# Fitting an antibody to a YcfA family protein

A surface that mixes positive charges, negative charges and hydrophobic patches poses a chemical problem: a binder must cover the greasy parts while finding partners for the polar groups it takes out of water. Here that surface belongs to a YcfA family protein from Candidatus Woesebacteria, and the binder is an antibody Fv.

Target: MARLPILRPSELVKIIQKQGFVKDRHSGSHAIFVHSDGRWTSIPIHRKTIGKGLLRKILNDIKLSPSDLKKK

Starting design: VH: EVQLVQSGAEVKKPGASVKVSCKASGYNFILVAKHWVRQAPGQGLEWIGYISPARREITYARKFQGRVTMTADTSTSTVYMELSSLRSEDTAVYYCAREGDDPRPQLEYWGQGTLVTVSS VL: DVQVTQSPSSLSASVGDRVTITCRSSQSLEDSDGDNDLSWYLHKPGKAPQLLIYEVSNRLSGVPDRFSGSGSGTDFTLTISSLQPEDFATYYCQQDSPDSITFGQGTKVEIK

Predicted starting complex, target first:
């Protein structure tokens, strides 16, 4: 298991936006982000930090690795 | 720059249908949902629904289910809202809108509005 | 659906006045994280609605700091600390829930 950084939702959003993800719309306490190649995920927008289990699910949804989170 | 440009004013008789267009530019049209909102004379704003082209998802407000159809044409970057079985209370300015880039919900970008008048 | 009701329906004010508009929802807008998805818009005849404030108190970039929002749960307030000529308009609150978006009836701010 690769080490995951501790991220705020705003930090994760900036990273995936640089990867080409765009907000489609919010859905409750989550924002839905989509990519032109069909990938998408849902990111909680009201939390102080993203739990590591949820962060791993998000990375799996969008096919990014933990190292992609460090490219900022 | 994000722009939403709508079709021109329409005059319709009761029982007819109207189809309003909203052409998007300045962003990747497919990736962002478009909302429709209307305002009847002397009334407040009323949400009609949204369409998400990328996720192929459409949601209509309960009041409009059965009378509204939303579609998207990716080749022209245009969304459409068609309202059928028009009544005089459907006279309104119809707006398309999209959320801003902030993850929190807000309708930041709006079209100029399309006046639809339903009269006998 | 969640309904929101504004008060007052209209008011008359002069340039420089402090204006307060309230918005009450039929259900608490507070989610499990304590956040409330309530926004405020300005609308002038012949123009599109203009977003002012989202999530109760966050001003959109470019919105003057004389506009402020507050509240939680079912009770929310928009305040204009010193009314300017361009602020004569109709103001709307808007709630956003998973199943619906609804707007208040509007508050028309008129020149006295």
């Amino acid at each position: 298991m690769a080490r995951l950084p501790i991220l705020r939702p705003s930090e994760l959003v900036k990273i995936i936006q640089k990867q080409g993800f765009v907000k489609d719309r919010h859905s409750g306490s989550h924002a839905i982000f989509v990519h032109s190649d069909g990938r998408w995920t849902s990111i909680p927008i009201h939390r102080k930090t993203i739990g590591k289990g949820l962060l791993r699910k998000i990375l799996n949804d969008i096919k990014l690795s933990p190292s992609d989170l460090k490219k900022k | 720059e994000v722009q939403l440009v709508q079709s021109g004013a329409e005059v319709k008789k009761p029982g007819a249908s109207v189809k309003v267009s909203c052409k998007a530019s300045g962003y990747n049209f497919i990736l962002v949902a478009k909302h429709w909102v209307r305002q009847a004379p002397g009334q407040g704003l009323e949400w009609i629904g949204y369409i998400s082209p990328a996720r192929r998802e459409i949601t209509y407000a309960r009041k409009f289910q059965g009378r509204v159809t939303m579609t998207a044409d990716t080749s022209t970057s245009t969304v459409y809202m068609e309202l059928s079985s028009l009544r005089s209370e459907d006279t309104a300015v119809y707006y398309c809108a999209r959320e801003g880039d902030d993850p929190r919900p807000q309708l930041e970008y709006w079209g100029q509005g399309t006046l639809v008048t339903v009269s006998s | 659906d969640v309904q929101v009701t504004q008060s007052p329906s209209s008011l008359s004010a002069s340039v420089g006045d402090r204006v307060t508009i309230t918005c009450r929802s039929s259900q608490s807008l507070e989610d499990s994280d304590g956040d409330n998805d309530l926004s405020w818009y300005l609308h002038k005849p012949g123009k599109a609605p203009q977003l002012l404030i989202y999530e109760v108190s966050n001003r959109l970039s470019g919105v003057p700091d004389r506009f402020s929002g507050s509240g939680s749960g079912t009770d929310f307030t928009l305040t204009i600390s010193s009314l300017q000529p361009e602020d004569f308009a109709t103001y709307y609150c808007q709630q956003d829930s998973p199943d619906s978006i609804t707007f208040g009836q509007g508050t028309k701010v008129e020149i006295k």

All structures and effects on binding described here are computed, not measured in a laboratory. Binder residues carry H: or L: for the heavy or light chain, target residues have no prefix, and numbering is sequential along each chain. Each candidate is compared with the parent sequence, the best design so far.

## The heavy-chain CDR2 and CDR3 loops

Problem: H:Arg55 forms a salt bridge with Asp24 and rests against Ile32 and Val34, while H:Gly100 makes a backbone hydrogen bond to Lys23. Would you expect H:R55K/H:G100I to help the binder engage?

Solution: No, it should greatly hinder engagement. No reliable bound arrangement emerges, and the effects of the two replacements cannot be separated.

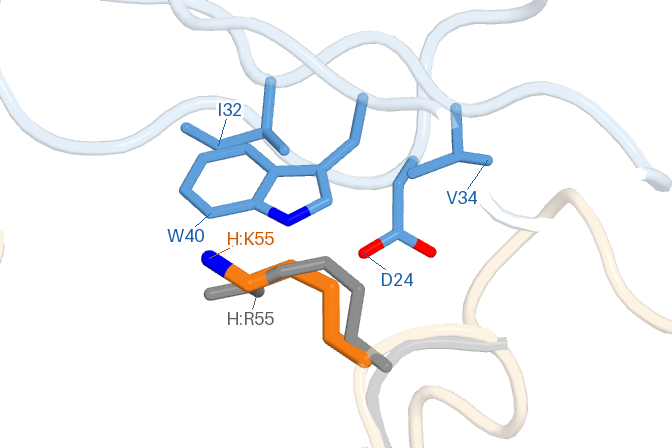
H:R55K near Asp24, Ile32, Val34 and Trp40, with the old side chain gray, the new one orange and target residues blue. In every panel, a dashed line is a polar contact in that particular model; the description keeps to bonds found in a majority of the models.

Problem: H:Arg104 bonds to Lys23 through its backbone. What does H:R104E do to affinity?

Solution: It raises predicted affinity and is carried forward. The glutamate's backbone bonds to His26, the flanking prolines' backbones bond to Lys23, and L:Asp31 bonds to His46, though some other His26 contacts disappear. A negative charge plausibly suits this basic neighbourhood better.

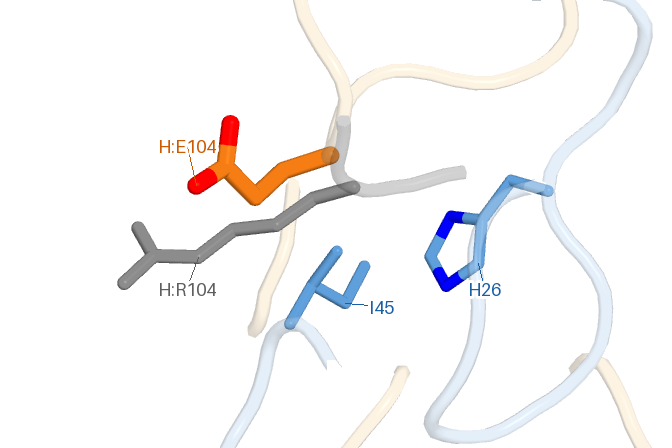
H:R104E with His26 and Ile45.

Problem: H:Pro103 lies against Val13 and Phe33, its backbone bonded to Lys23. Is binding diminished in the H:P103E candidate?

Solution: Yes, predicted binding is diminished, and the binder cannot be placed with confidence. A flexible, charged side chain probably fits this hydrophobic spot less well than proline's ring.

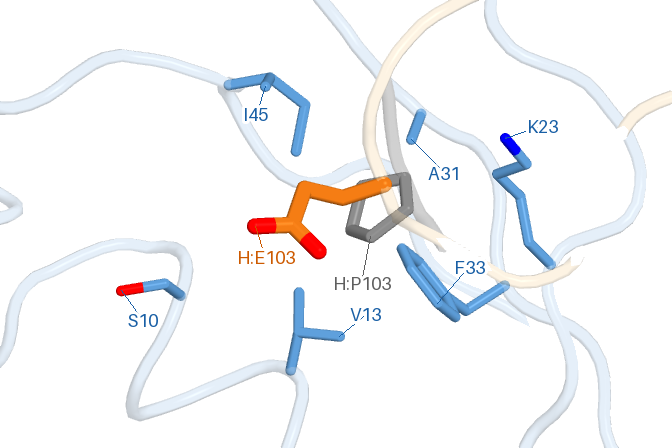
H:P103E with target residues including Val13, Lys23, Phe33 and Ile45.

## The CDR1 loops and heavy-chain CDR3

Problem: H:Ala33 pairs backbone to backbone with Asp24, while H:Asp101 only grazes Gln17 and Lys23. Should you expect H:A33V/H:D101G to boost binding?

Solution: No, expect a steep decline, with no dependable model of the complex. Valine may crowd the backbone pairing, or glycine may loosen CDR3, but neither is tested alone.

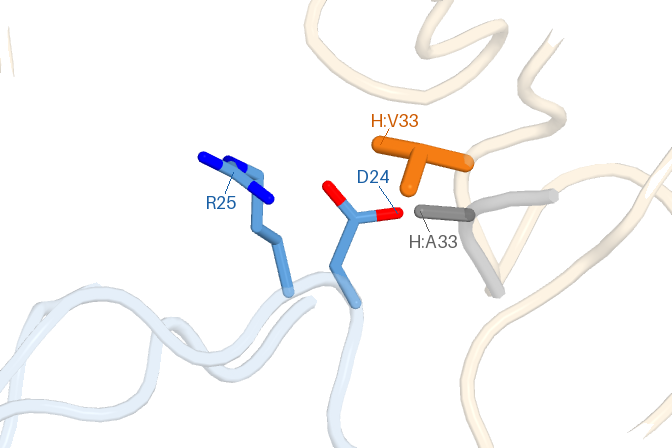
H:A33V beside Asp24 and Arg25.

Problem: H:Val32 brushes Val22, Lys23 and Asp24, and L:Asp31 hydrogen-bonds to His46. How should H:V32R/L:D31N rank against the parent sequence?

Solution: Far below it in predicted binding. The placement becomes uncertain. A bulky cation near Lys23 could be responsible, as could removing the charge beside His46.

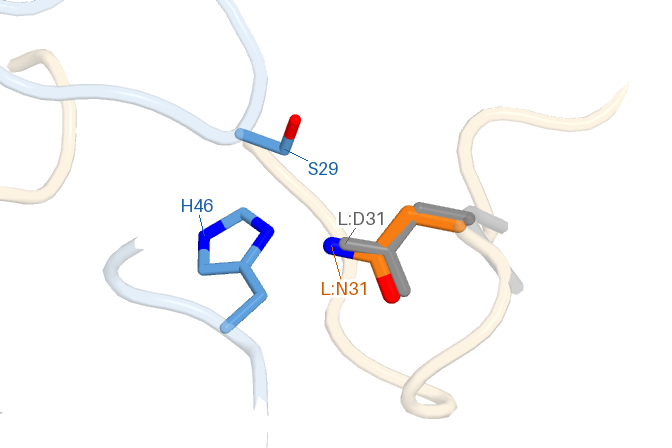
L:D31N with Ser29 and His46, the candidate overlaid on the earlier design's pose.

Problem: H:His35 makes no consistent target contact, and L:Asp37 hydrogen-bonds to His26. Would H:H35W/L:D37S compromise the binder's hold?

Solution: Unlikely; the hold is predicted to tighten, and both replacements join the parent sequence. Tryptophan lies against His26, and serine bonds to the Gly28 backbone. H:Glu57 gains a salt bridge with Arg25 and H:Glu99 a bond to His26, while H:Pro103 and H:Glu104 lose some contacts. A closer fit around His26 may explain the gain, which belongs to the pair.

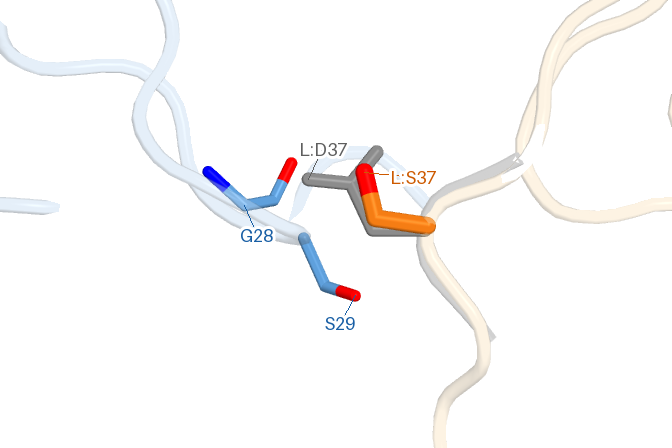
L:D37S with Gly28 and Ser29, the old binder overlaid on the new pose.

Problem: H:Gly100 reaches Lys23 through its backbone. Would you expect H:G100E to help engagement?

Solution: No, it should hinder engagement. The Lys23 bond survives, but neighbouring H:Asp101 loses its backbone bond to Gln17. The loop may prefer glycine's conformational freedom, which would also fit the earlier candidate with isoleucine here.

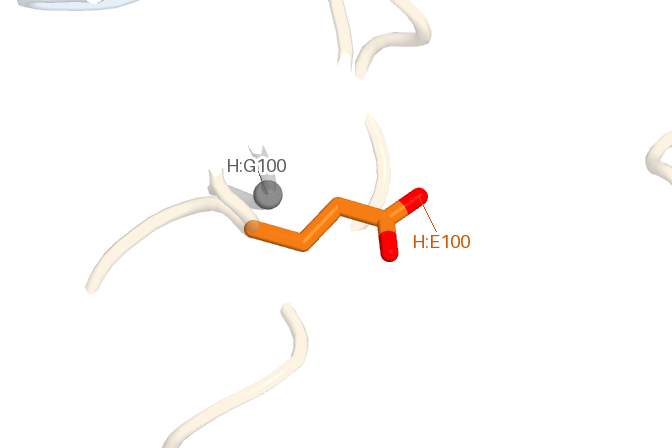
H:G100E, with no target residue near enough to draw.

## The light-chain framework and the partners of Asp24

Problem: The framework residue L:Tyr54 leans on Ile45. What does L:Y54D do to affinity?

Solution: It reduces computed affinity. Aspartate finds no lasting contact, and L:Ser37 loses its bond to Gly28. A short, charged group is probably a poor substitute for a ring beside isoleucine.

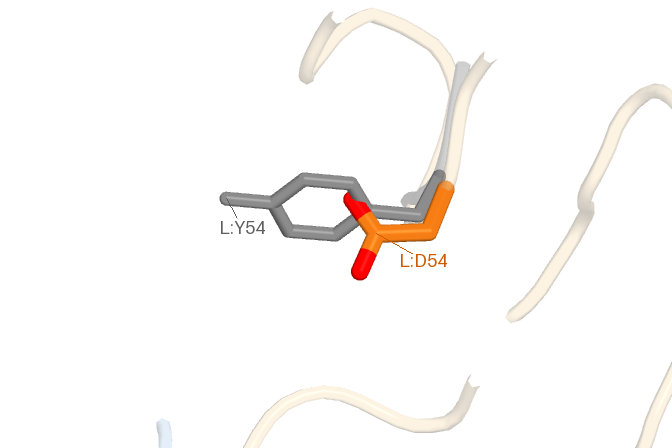
L:Y54D, the old binder overlaid on the new pose, with no target residue near enough to draw.

Problem: In CDR1, H:Leu31 covers Val22, Val34 and Ser36; in CDR2, H:Ser52 hydrogen-bonds to Asp24. Is binding diminished by H:L31I/H:S52F?

Solution: Yes, modelled binding is greatly diminished, and no convincing complex is found. Phenylalanine adds bulk and cannot supply serine's hydrogen bond, though isoleucine's different branching may also matter.

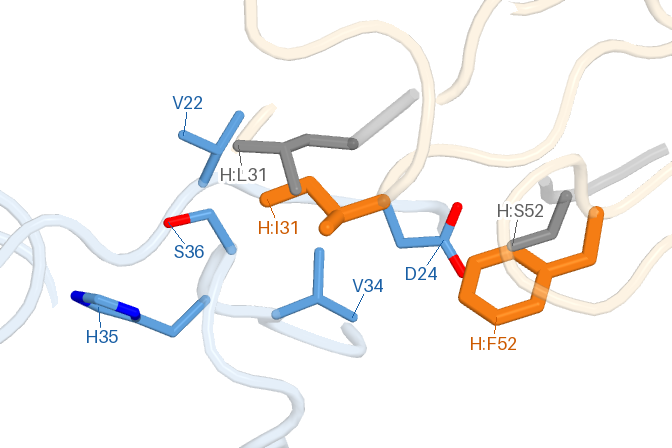
H:L31I/H:S52F overlaid on the earlier design's pose, with the target's Val22, Asp24, Val34, His35 and Ser36.

Problem: H:Ser52 offers Asp24 a hydroxyl group. Should you expect H:S52T to boost binding?

Solution: No, expect a large decline. Threonine keeps the bond and presses against Asp24, while H:Asp101 loses its bond to Gln17. These contacts hardly explain so large an effect; perhaps there is little room for anything bigger than serine.

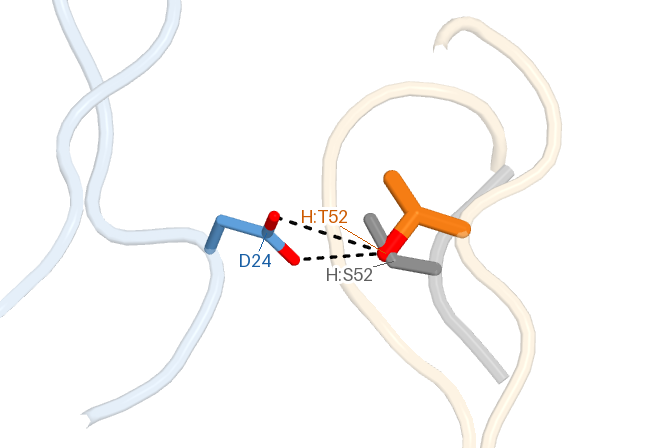
H:S52T beside Asp24.

Problem: H:Ala33 pairs with the Asp24 backbone and touches Arg25, to which H:Tyr50 in CDR2 hydrogen-bonds. How should H:A33S/H:Y50F rank against the parent sequence?

Solution: About level in predicted binding, so the parent sequence stays. Serine keeps the backbone pairing and adds a bond to Asp24, while phenylalanine still touches Arg25 but loses the hydrogen bond. Each replacement may be neutral, or their effects may cancel.

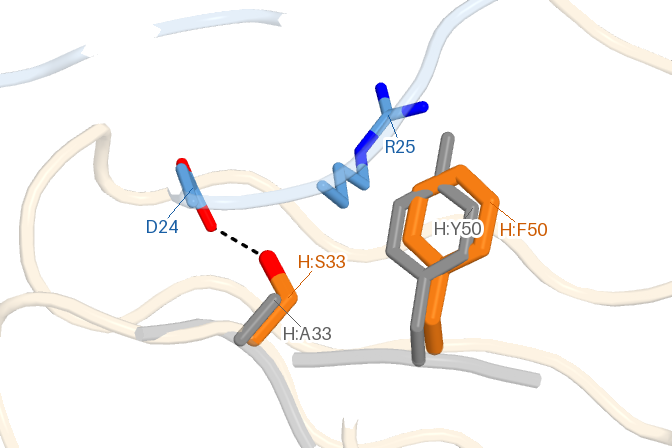
H:A33S/H:Y50F with Asp24 and Arg25.

## The target's strands and Ile45

Problem: H:Glu99 in CDR3 forms a salt bridge with Lys23, touches Arg25 and hydrogen-bonds to His26, while L:Tyr54 meets Ile45. Would H:E99P/L:Y54I compromise the hold?

Solution: Yes, it is predicted to do so severely. Proline retains only the Arg25 contact, isoleucine makes no steady one, and bonds to Gln17 and Gly28 disappear elsewhere. Losing the carboxylate is a plausible cause, but losing the tyrosine may contribute.

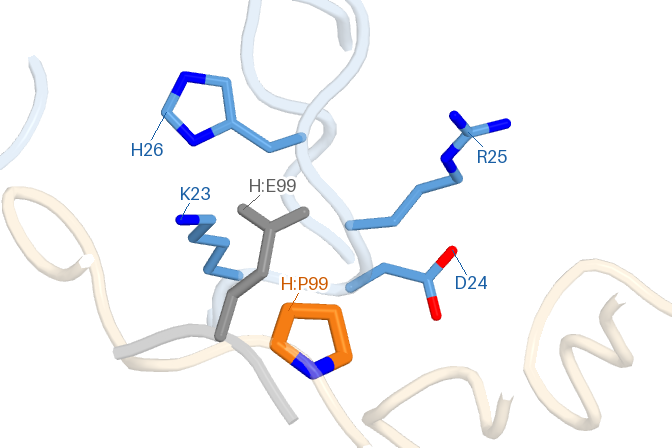
H:E99P with Lys23, Asp24, Arg25 and His26.

Problem: H:Glu99 spans Lys23, Arg25 and His26. Would you expect H:E99D to help engagement?

Solution: Yes, it is predicted to help, and it enters the parent sequence. Aspartate keeps the same contacts. Elsewhere, H:Trp35 meets Arg25, H:Leu107 meets His26 and H:Pro103 bonds to Lys23, while H:Gly100 and H:Asp101 lose backbone bonds. The shorter acid may let its neighbours settle closer to the target.

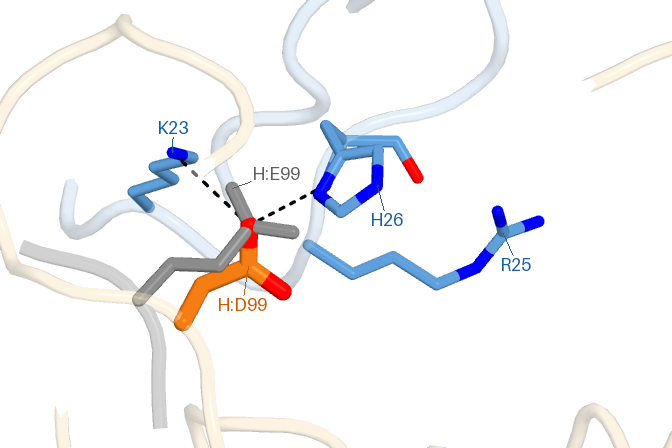
H:E99D with Lys23, Arg25 and His26.

Problem: L:Tyr54 now only skims Ile45. What does L:Y54E do to affinity?

Solution: It sharply reduces predicted affinity. Glutamate finds no stable partner, and H:Pro105 leaves Ile45 and L:Asp96 loosens against Gly28, although new contacts include a salt bridge from L:Asp33 to Arg47. Tyrosine's light touch does not explain the drop, so its ring may support the surrounding loops.

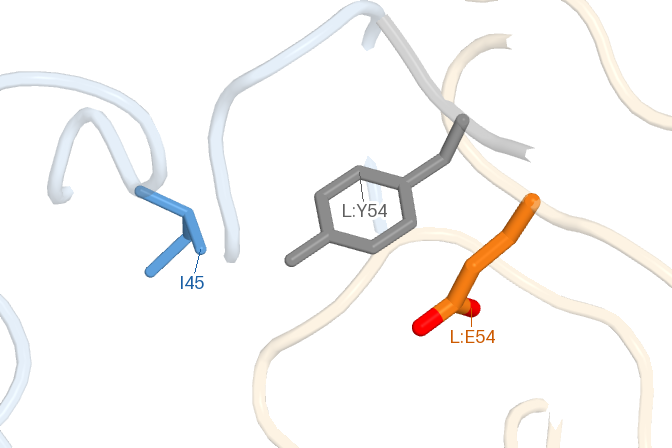
L:Y54E beside Ile45.

Problem: H:Ala54 touches Val34, and H:Arg55 pairs with Asp24 while lying along Ile32, Val34 and Trp40, near the like charge of Arg25. Is binding diminished by H:A54V/H:R55Y?

Solution: Yes, computed binding is much diminished. Valine still meets Val34 and tyrosine meets Ile32 and Trp40, but the salt bridge is gone, as is the H:Leu107 contact with His26. The lost charge pair may matter most, though it is not isolated.

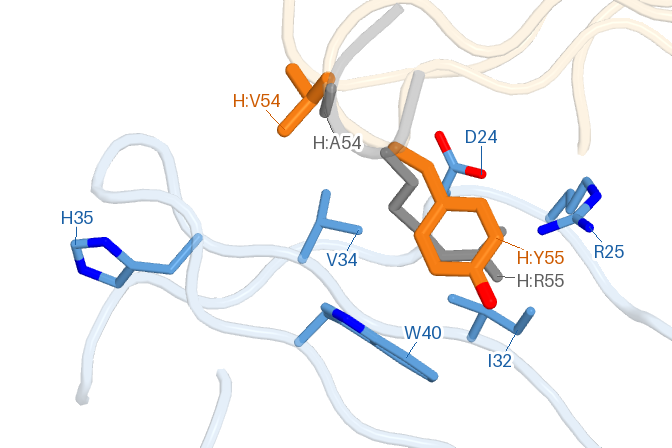
H:A54V/H:R55Y with target residues including Asp24, Arg25, Ile32, Val34 and Trp40.

## The whole interface

The best design carries H:H35W/H:E99D/H:R104E/L:D37S. Its predicted binding ranks far above the start, and its interface is modelled with moderate confidence.

Final design: VH: EVQLVQSGAEVKKPGASVKVSCKASGYNFILVAKWWVRQAPGQGLEWIGYISPARREITYARKFQGRVTMTADTSTSTVYMELSSLRSEDTAVYYCARDGDDPEPQLEYWGQGTLVTVSS VL: DVQVTQSPSSLSASVGDRVTITCRSSQSLEDSDGDNSLSWYLHKPGKAPQLLIYEVSNRLSGVPDRFSGSGSGTDFTLTISSLQPEDFATYYCQQDSPDSITFGQGTKVEIK

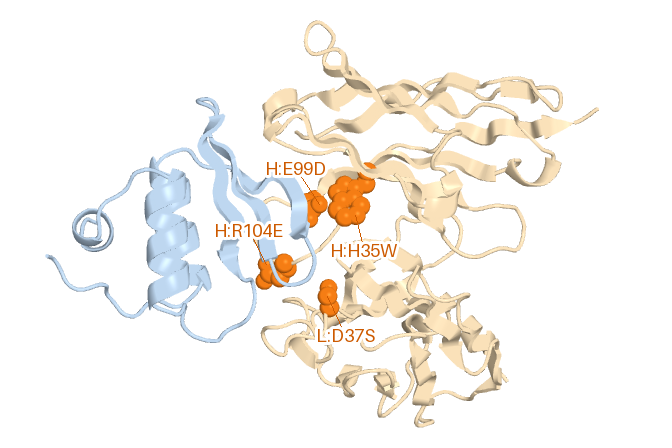
The final complex, with the target pale blue, the binder pale orange and side chains that differ from the start as orange spheres.

The predictions favor a binder centred on the target strand from Lys23 to His26. Its basic residues suit acids, with aspartate at H:99 and glutamate at H:104. Asp24 suits a small residue at H:33, serine at H:52 and probably arginine at H:55. Tryptophan at H:35 together with serine at L:37 fits around His26 and Gly28, while H:Leu31 and H:Pro103 cover hydrophobic patches.

They disfavor acids in place of H:Gly100, H:Pro103 or L:Tyr54, and extra bulk at H:52. Negative charge appears to help only where it is well placed and spares the residues that shape the loops.